# Editing a nanobody against the EXLDI protein

This site on the EXLDI protein from Streptosporangiaceae poses a mixed chemical problem. Aromatic rings and prolines offer nonpolar surface to cover, but they lie among acidic side chains and loop backbone whose polar groups need water or a hydrogen-bonding partner. The binder facing this surface is a nanobody (VHH).

Target sequence: MPSKTIYLNVEDLAFIEAHRDEIGGSLSSALMEGLRMVIEKRKLEATGFEEIRVDVGGPGAPRLKVFPGRLVVRANTTENSGTTQVSRRLYTTPKGFWVYFERSSVNWNYWTGGGGQASGDIESFDPSEVENRRIFEVRPSLDELTELAPAELIAQARAETDDNASHIEHLDL

Starting nanobody: EVQLVESGGGLVQAGGSLRLSCVASGIIISEDLMAWYRQPPGNERDWVATIFQDKTGYADSVKGRFTVSRDNAKNTLYLQMNSLEPEDTATYYCWDYNNNIWGQGTLVTVSS

Computed backbone of the complex, before any changes:
Amino acid sequence: MPSKTIYLNVEDLAFIEAHRDEIGGSLSSALMEGLRMVIEKRKLEATGFEEIRVDVGGPGAPRLKVFPGRLVVRANTTENSGTTQVSRRLYTTPKGFWVYFERSSVNWNYWTGGGGQASGDIESFDPSEVENRRIFEVRPSLDELTELAPAELIAQARAETDDNASHIEHLDL
Amino acid sequence: EVQLVESGGGLVQAGGSLRLSCVASGIIISEDLMAWYRQPPGNERDWVATIFQDKTGYADSVKGRFTVSRDNAKNTLYLQMNSLEPEDTATYYCWDYNNNIWGQGTLVTVSS
Repeated sequence: MPSKTIYLNVEDLAFIEAHRDEIGGSLSSALMEGLRMVIEKRKLEATGFEEIRVDVGGPGAPRLKVFPGRLVVRANTTENSGTTQVSRRLYTTPKGFWVYFERSSVNWNYWTGGGGQASGDIESFDPSEVENRRIFEVRPSLDELTELAPAELIAQARAETDDNASHIEHLDL
Repeated sequence: EVQLVESGGGLVQAGGSLRLSCVASGIIISEDLMAWYRQPPGNERDWVATIFQDKTGYADSVKGRFTVSRDNAKNTLYLQMNSLEPEDTATYYCWDYNNNIWGQGTLVTVSS
């Protein structure tokens, strides 16, 4: 059985000893688990993907969706004459799926002014008039999101992923 | 467990006063938009009052008579109802807009 020797400084050895109970089984097994995690993270980063975290619940009762992905397009708009803020995102994943996330809620700048003069009348505002909504959908193709996402967002996503339309000059710096 | 629990309802004579409480558990409501709604018997739910930060809003029918407030230390929303009229008879609900959570309601009956 081949073996490898690694050198650890005094601080590293003290850290390991202080956390021996958390390490559990063999030190070799724990080190390899950590190294595999670092390698997988670096492979993901090298392909331009990252861990995406989106909250499909509320701030007091979060429900997180976590997936490897790359943001392809996003749009932040105000709707319903400025009363509603809508955020839309399209992601792609390493396995080739598409993820659509939409969040709509009250545009607080319209109702409170954000420190300036408000456009709406907060003193007469019934908040049920503005939907607090989140949509999270995964599809194998961008075409399967056409009934959910705005057509212009999908067109932009196609343009951003079309290799034949590239205007990019890659500089070797 | 995330919930809102209203209390303080009951029977009161016209011209009287009541204070409703809405205690939040499992969430912190201090920065949330909170609102009171009421549903009169046989009718749809109507907006009553809103509070967000230091700003408040009221339906025309209750303006000047009702006051919404909250105590952030007790994680509790209040509705002070003065000069009550028989038309104020309803089940009163509190609502957390940010989390879209409703309480179960507390009945207020105003007799003439």

All structures and effects on binding here are a prediction model's presumably reasonable guesses, and none is measured. Numbering runs sequentially along each chain, without an antibody scheme. Each edit is made on the working design, the best so far, and compared with it.

## Trial 1: N98D

The binder's Asn98, in CDR3, hydrogen-bonds through its backbone to target Asn132. With aspartate here the design ranks better, and it becomes the working design.

Asp98 keeps that bond, while binder Phe52 loses contact with target Thr112. No new contact explains the gain. Since aspartate is nearly the same shape as asparagine, its negative charge is a plausible cause.

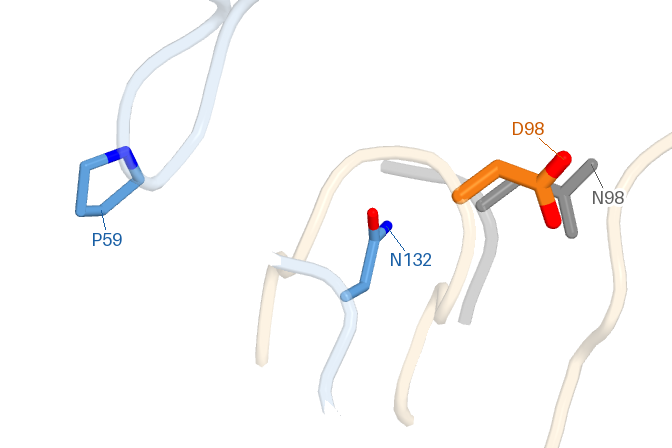
N98D, with the old side chain in gray, the new one in orange, and target Pro59 and Asn132 in blue. The close-ups each come from a single predicted structure, whose polar contacts are dashed; a bond that most other predictions lack is treated as absent in the text.

## Trial 2: T56L

Thr56 in the binder's CDR2 only grazes target Ile122 and Glu123. Leucine ranks about the same and is not adopted.

Leu56 is just as marginally engaged. A larger hydrophobic group generally helps when it can be buried, and this one seems to find little to lie against.

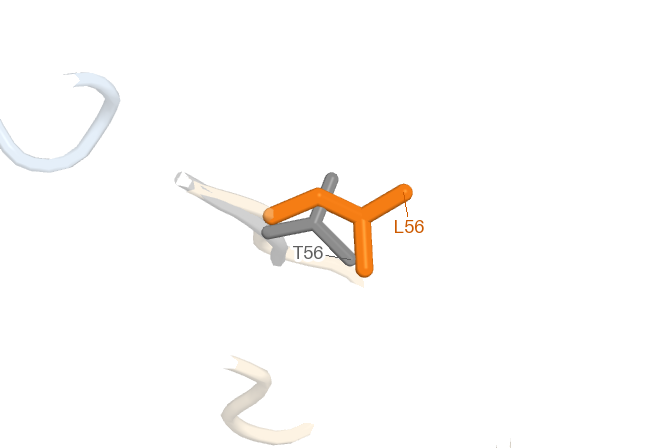
T56L, with no target residue near enough to draw.

## Trial 3: G57Y

The binder's next CDR2 residue, Gly57, also lies at the fringe of target Ile122 and Glu123. The tyrosine variant is predicted to bind far worse, so glycine stays.

The variant cannot be placed on the target with confidence, leaving its contacts unknown. The ring may lack room, or the binder's backbone may need a conformation that glycine adopts more easily.

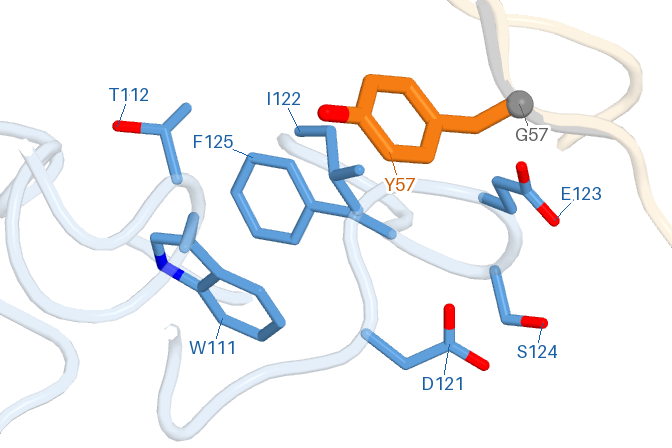
G57Y laid onto the earlier design's pose, with target Trp111, Thr112 and Asp121 through Phe125.

## Trial 4: G57K

Lysine now replaces binder Gly57, which skims target Ile122 and Glu123. The edit is computed to be unfavorable and is dropped.

Lys57 hydrogen-bonds to the backbone of target Ile122 and rests on Phe125, and binder Asn99 gains contact with target Pro59. However, binder Lys55 leaves target Ile122, and the backbone-to-backbone bond between binder Tyr58 and target Glu123 disappears. Together with the tyrosine result, this suggests that a side chain here disturbs the close approach of the two backbones.

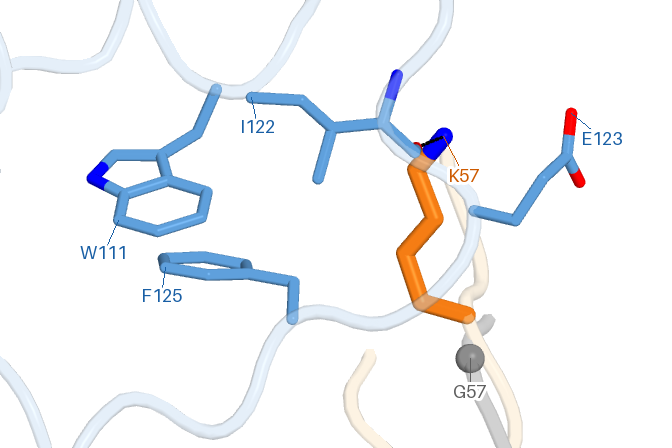
G57K beside target Trp111, Ile122, Glu123 and Phe125.

## Trial 5: D98R

This edit reverses the charge of binder Asp98, whose backbone bonds to target Asn132. The variant ranks far worse, and aspartate is retained.

No reliable bound arrangement emerges. The result fits a preference for negative charge, although arginine is also much longer, so size and charge cannot be separated.

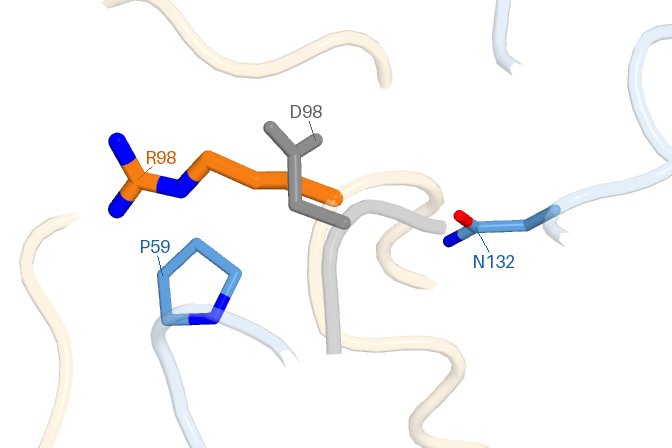
D98R with target Pro59 and Asn132.

## Trial 6: N99K

In the working design, CDR3 residue Asn99 makes only glancing contact with target Gly58, Gly60 and Ala61. Predicted binding is worse with lysine, which is set aside.

Lys99 lies against target Pro59 and Gly60 and hydrogen-bonds to the Pro59 backbone. These added contacts do not explain the decline. Confining a long, charged side chain against this loop may cost more than they return.

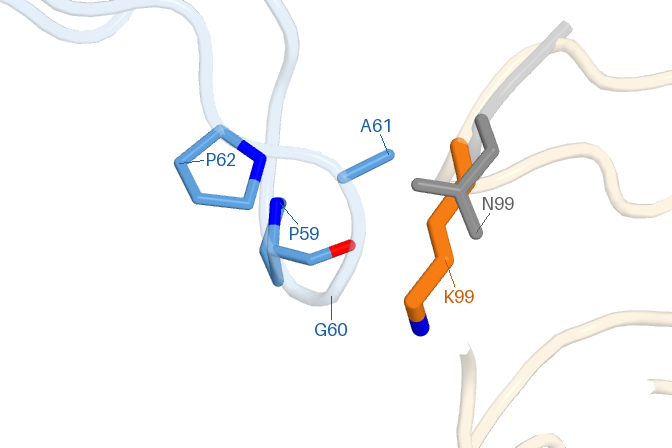
N99K next to target Pro59, Gly60, Ala61 and Pro62.

## Trial 7: F52P

Phe52, in the binder's CDR2, rests against target Trp108. Proline leaves the ranking essentially unchanged, and the working design keeps phenylalanine.

Pro52 touches both Trp108 and Ile122 of the target, and binder Asn99 picks up target Pro59. A compact nonpolar ring can apparently stand in for the aromatic one, so aromatic stacking seems dispensable here.

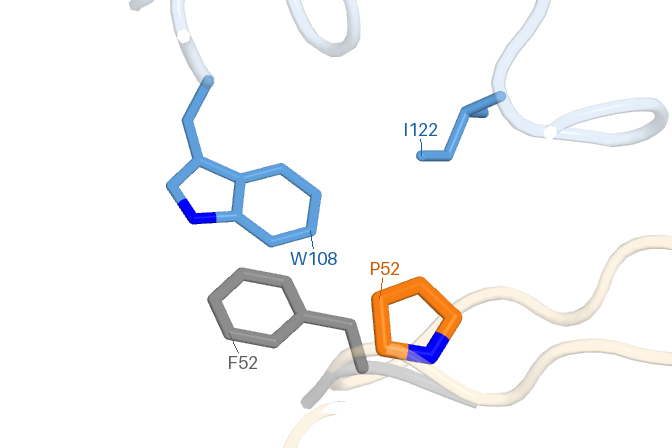
F52P with target Trp108 and Ile122.

## Trial 8: F52Y

Tyrosine adds a hydroxyl to binder Phe52, whose ring meets target Trp108. This variant is predicted to bind better and becomes the working design, now N98D/F52Y.

Tyr52 still lies against Trp108 and shows no new hydrogen bond to the target, so the contacts leave the gain unexplained. One possibility is that the hydroxyl suits a partly exposed ring edge while preserving the packing.

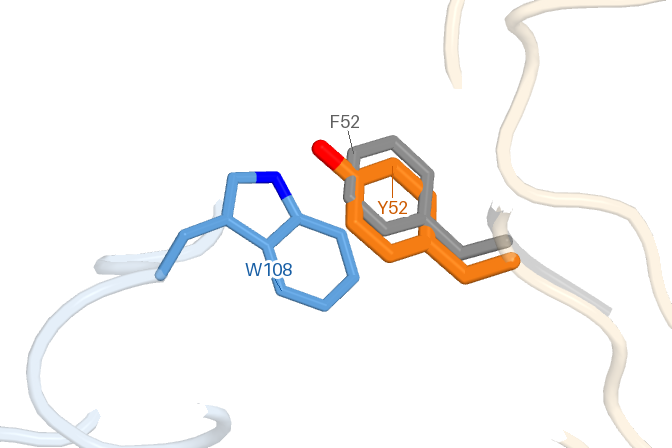
F52Y beside target Trp108.

## Trial 9: D98L

Binder Asp98 now touches target Pro59 as well as bonding through its backbone to Asn132. Replacing it with leucine is computed to be strongly unfavorable, and the edit is discarded.

Leu98 keeps the Pro59 contact but loses the hydrogen bond, and binder Ala35 comes away from target Pro127. Leucine is neutral, so positive charge is not the only liability here. A short polar side chain may help hold the CDR3 backbone in position.

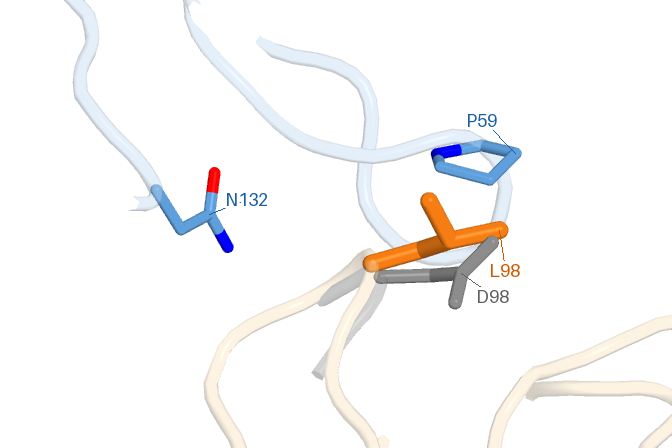
D98L near target Pro59 and Asn132.

## Trial 10: N99Y

In the current working design, Asn99 sits against target Gly58 and hydrogen-bonds to the backbone of Gly60 and Ala61. Tyrosine ranks worse and is not carried forward.

Tyr99 covers target Pro59 and Gly60 without those bonds. Binder Ile27 loses target Gly60, and binder Asp98 loses target Pro59 and Asn132, although binder Tyr52 gains target Thr112. The bulky ring probably displaces its neighbors while leaving the target's backbone groups unpaired.

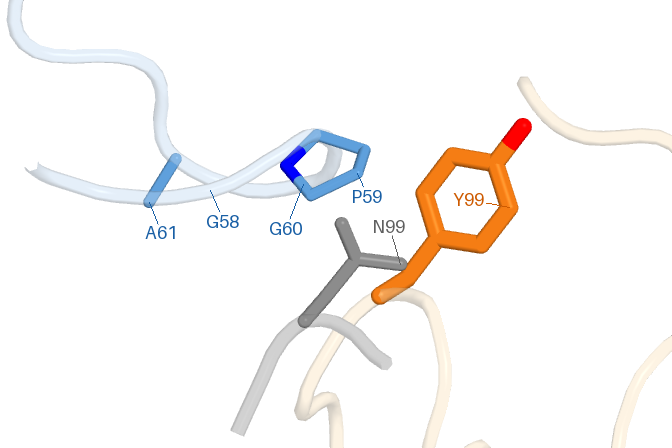
N99Y along target Gly58, Pro59, Gly60 and Ala61.

## Trial 11: A35M

Ala35, in the binder's CDR1, sets its methyl group against target Pro127. With methionine the design is predicted to bind far worse, so alanine remains.

The modelled complex is too uncertain to read for contacts. In the working design, Leu33, Thr50, Trp95 and Tyr97 also surround target Pro127, suggesting that methionine would fill space the proline needs.

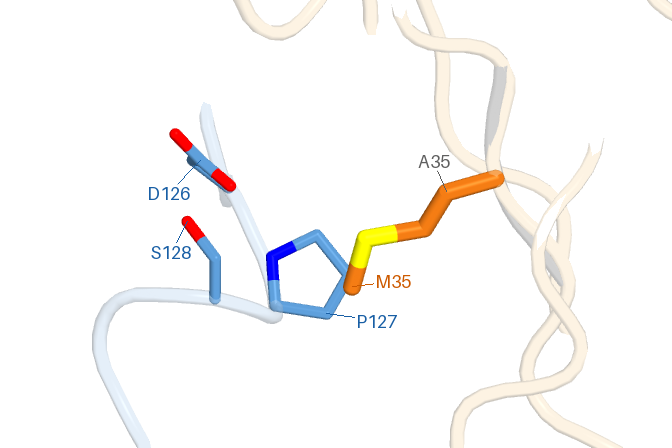
A35M superimposed on the earlier design's pose, with target Asp126, Pro127 and Ser128.

## Trial 12: T56K

Lysine brings a positive charge to the site of binder Thr56, just within reach of target Ile122 and Glu123. The edit is computed to be roughly neutral, and threonine stays.

Lys56 forms no salt bridge with Glu123 and only brushes the same residues. With leucine and lysine both tolerated, this side chain probably faces mostly solvent.

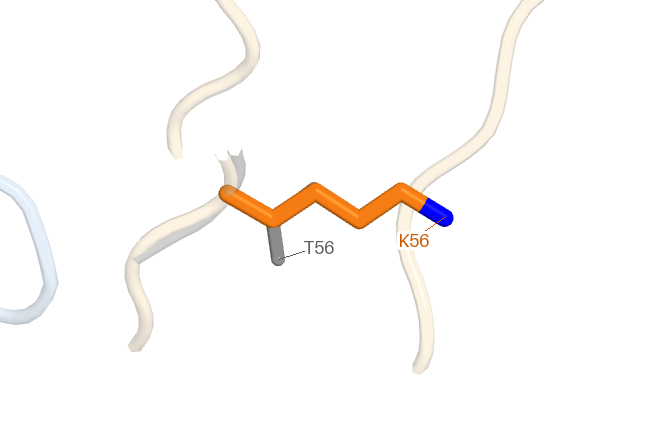
T56K, with no target residue close enough to appear.

## Trial 13: Y97W

The binder's Tyr97, in CDR3, contacts target Ser105, Val106, Pro127 and Asn132. It hydrogen-bonds to the backbone of target Val106 and Val130, and its own backbone bonds to Asn132. Tryptophan ranks about level with it, leaving the working design unchanged.

Trp97 keeps the packing, extends it to Val130, and trades the Val106 bond for one to the Pro127 backbone. Binder Leu33 also gains target Phe125. Either aromatic side chain, each carrying a hydrogen-bond donor, seems able to serve.

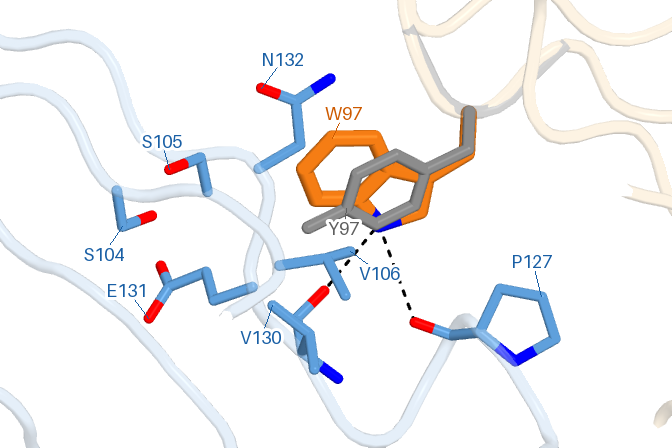
Y97W among target Ser105, Val106, Pro127, Val130 and Asn132.

## Trial 14: Y58F

Tyr58 of the binder's CDR2 pairs backbone to backbone with target Glu123. Removing its hydroxyl makes no appreciable difference to predicted binding, and tyrosine is kept.

Phe58 makes the same bond. Because that interaction belongs to the main chain, the hydroxyl probably has little part in it.

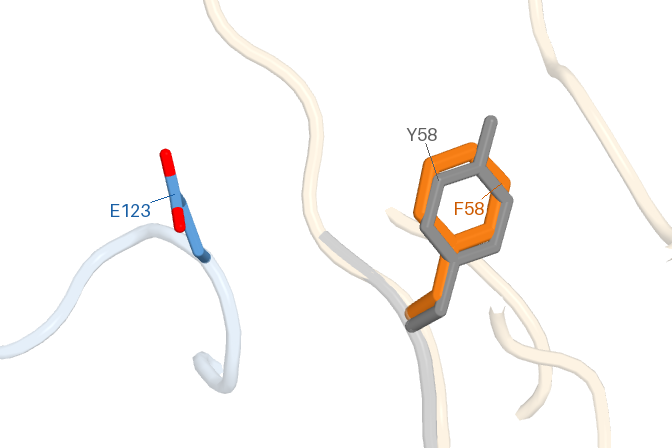
Y58F with target Glu123.

## Trial 15: N99T

Threonine is a shorter polar replacement for binder Asn99, which touches target Gly58 and bonds to the backbone of Gly60 and Ala61. The design ranks worse, so asparagine stays.

Thr99 loses that loop and merely grazes target Asn132. New hydrogen bonds from binder Tyr37 to target Ser128 and from binder Tyr97 to the target's Glu131 backbone do not compensate. Taken with lysine and tyrosine, this suggests that the loop favors the particular reach and geometry of asparagine's amide.

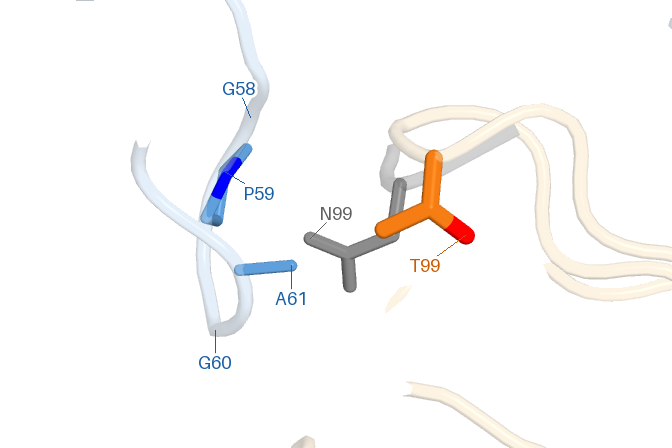
N99T with the target loop from Gly58 to Ala61.

## Trial 16: D98K

Lysine takes the place of binder Asp98, which contacts target Pro59 and bonds through its backbone to Asn132. The change is computed to be highly unfavorable and is not kept.

As with arginine, no dependable placement is found. Both cations and leucine fare poorly while aspartate outranks asparagine, pointing to a preference for a short, polar and ideally negative residue. Target Arg134 lies in the site and might contribute electrostatically, but no salt bridge to it is seen.

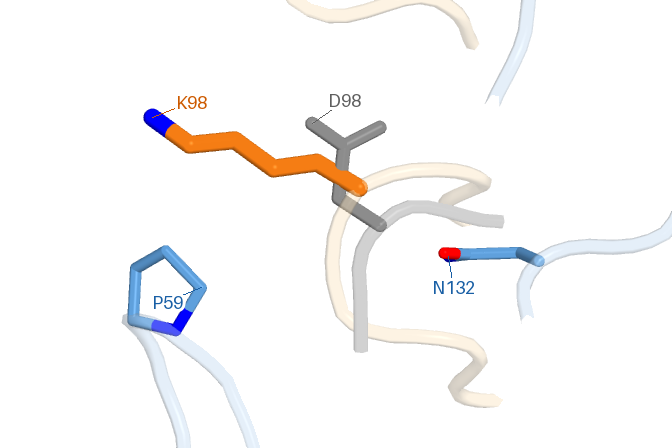
D98K alongside target Pro59 and Asn132.

## Trial 17: Y52R

Binder Tyr52 lies against target Trp108, and arginine can also pair with a tryptophan ring, through a cation–π interaction. The variant is predicted to bind worse, and tyrosine remains.

Arg52 does contact Trp108. Elsewhere, binder Trp47 gains target Pro127 as binder Ala35 loses it, and binder Lys55 leaves target Thr112. Phenylalanine, proline and tyrosine are all uncharged rings, so a flexible cation near Lys55 may unsettle packing that they support.

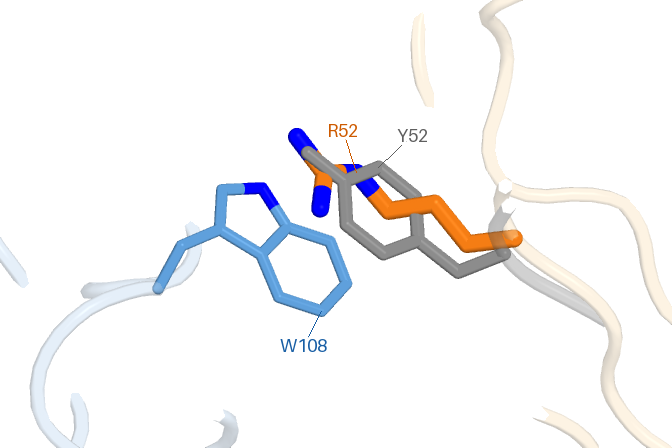
Y52R next to target Trp108.

## Trial 18: L33F

Leu33, in the binder's CDR1, touches both Trp108 and Pro127 of the target. Phenylalanine ranks far worse and is rejected.

Phe33 keeps both contacts and adds target Phe125, while binder Trp47 gains Pro127. However, binder Ala35 loses Pro127, and binder Thr50 loses its hydrogen bond to the Phe125 backbone. The larger ring probably shifts the target loop out of its seat, echoing the crowding inferred for A35M.

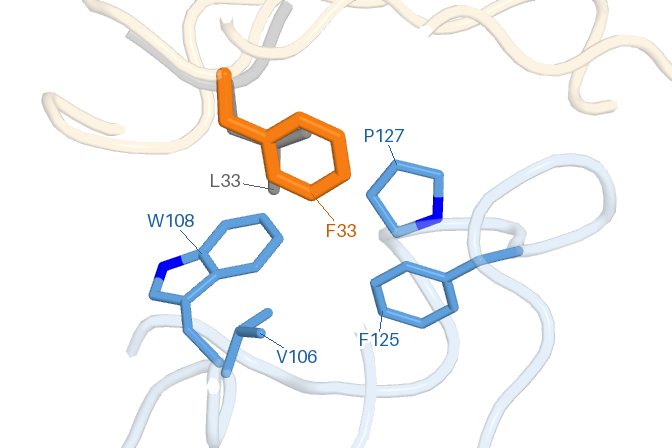
L33F amid target Val106, Trp108, Phe125 and Pro127.

## The resulting design

The best design overall is N98D/F52Y. It ranks far better than the starting nanobody, and its interface is predicted with moderate confidence.

Final sequence: EVQLVESGGGLVQAGGSLRLSCVASGIIISEDLMAWYRQPPGNERDWVATIYQDKTGYADSVKGRFTVSRDNAKNTLYLQMNSLEPEDTATYYCWDYDNNIWGQGTLVTVSS

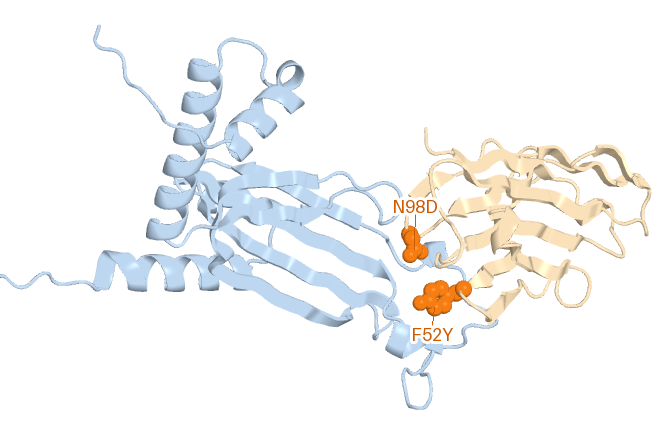
The whole final complex, with the target in pale blue, the binder in pale orange and the N98D/F52Y side chains as orange spheres.

## What this target wants from a binder

The predictions favor a snug pocket around target Pro127, lined by binder Leu33, Ala35, Thr50, Trp95 and Tyr97. The binder's framework residues Tyr37 and Trp47 hold the surrounding stretch from target Ser124 to Ser128. Positions 37, 47, 50 and 95 are never edited, so their roles rest on modelled contacts alone.

In CDR3, the predictions favor an aromatic hydrogen-bond donor at 97, aspartate at 98, and asparagine at 99 to meet the backbone of target Gly60 and Ala61. In CDR2, they favor an uncharged ring at 52 against target Trp108, with tyrosine the best of those tried, and glycine at 57 beside the backbone pairing with target Glu123. Binder position 56 tolerates varied chemistry, and 58 does not need its hydroxyl.

The changes to avoid in the binder are added bulk at 33, 35 or 57, arginine at 52, a cation or leucine at 98, and loss of the amide at 99. Several lower-ranking variants gain contacts while giving up hydrogen bonds that involve the backbone, so the predictions favor preserving that close fit over simply touching more of the target.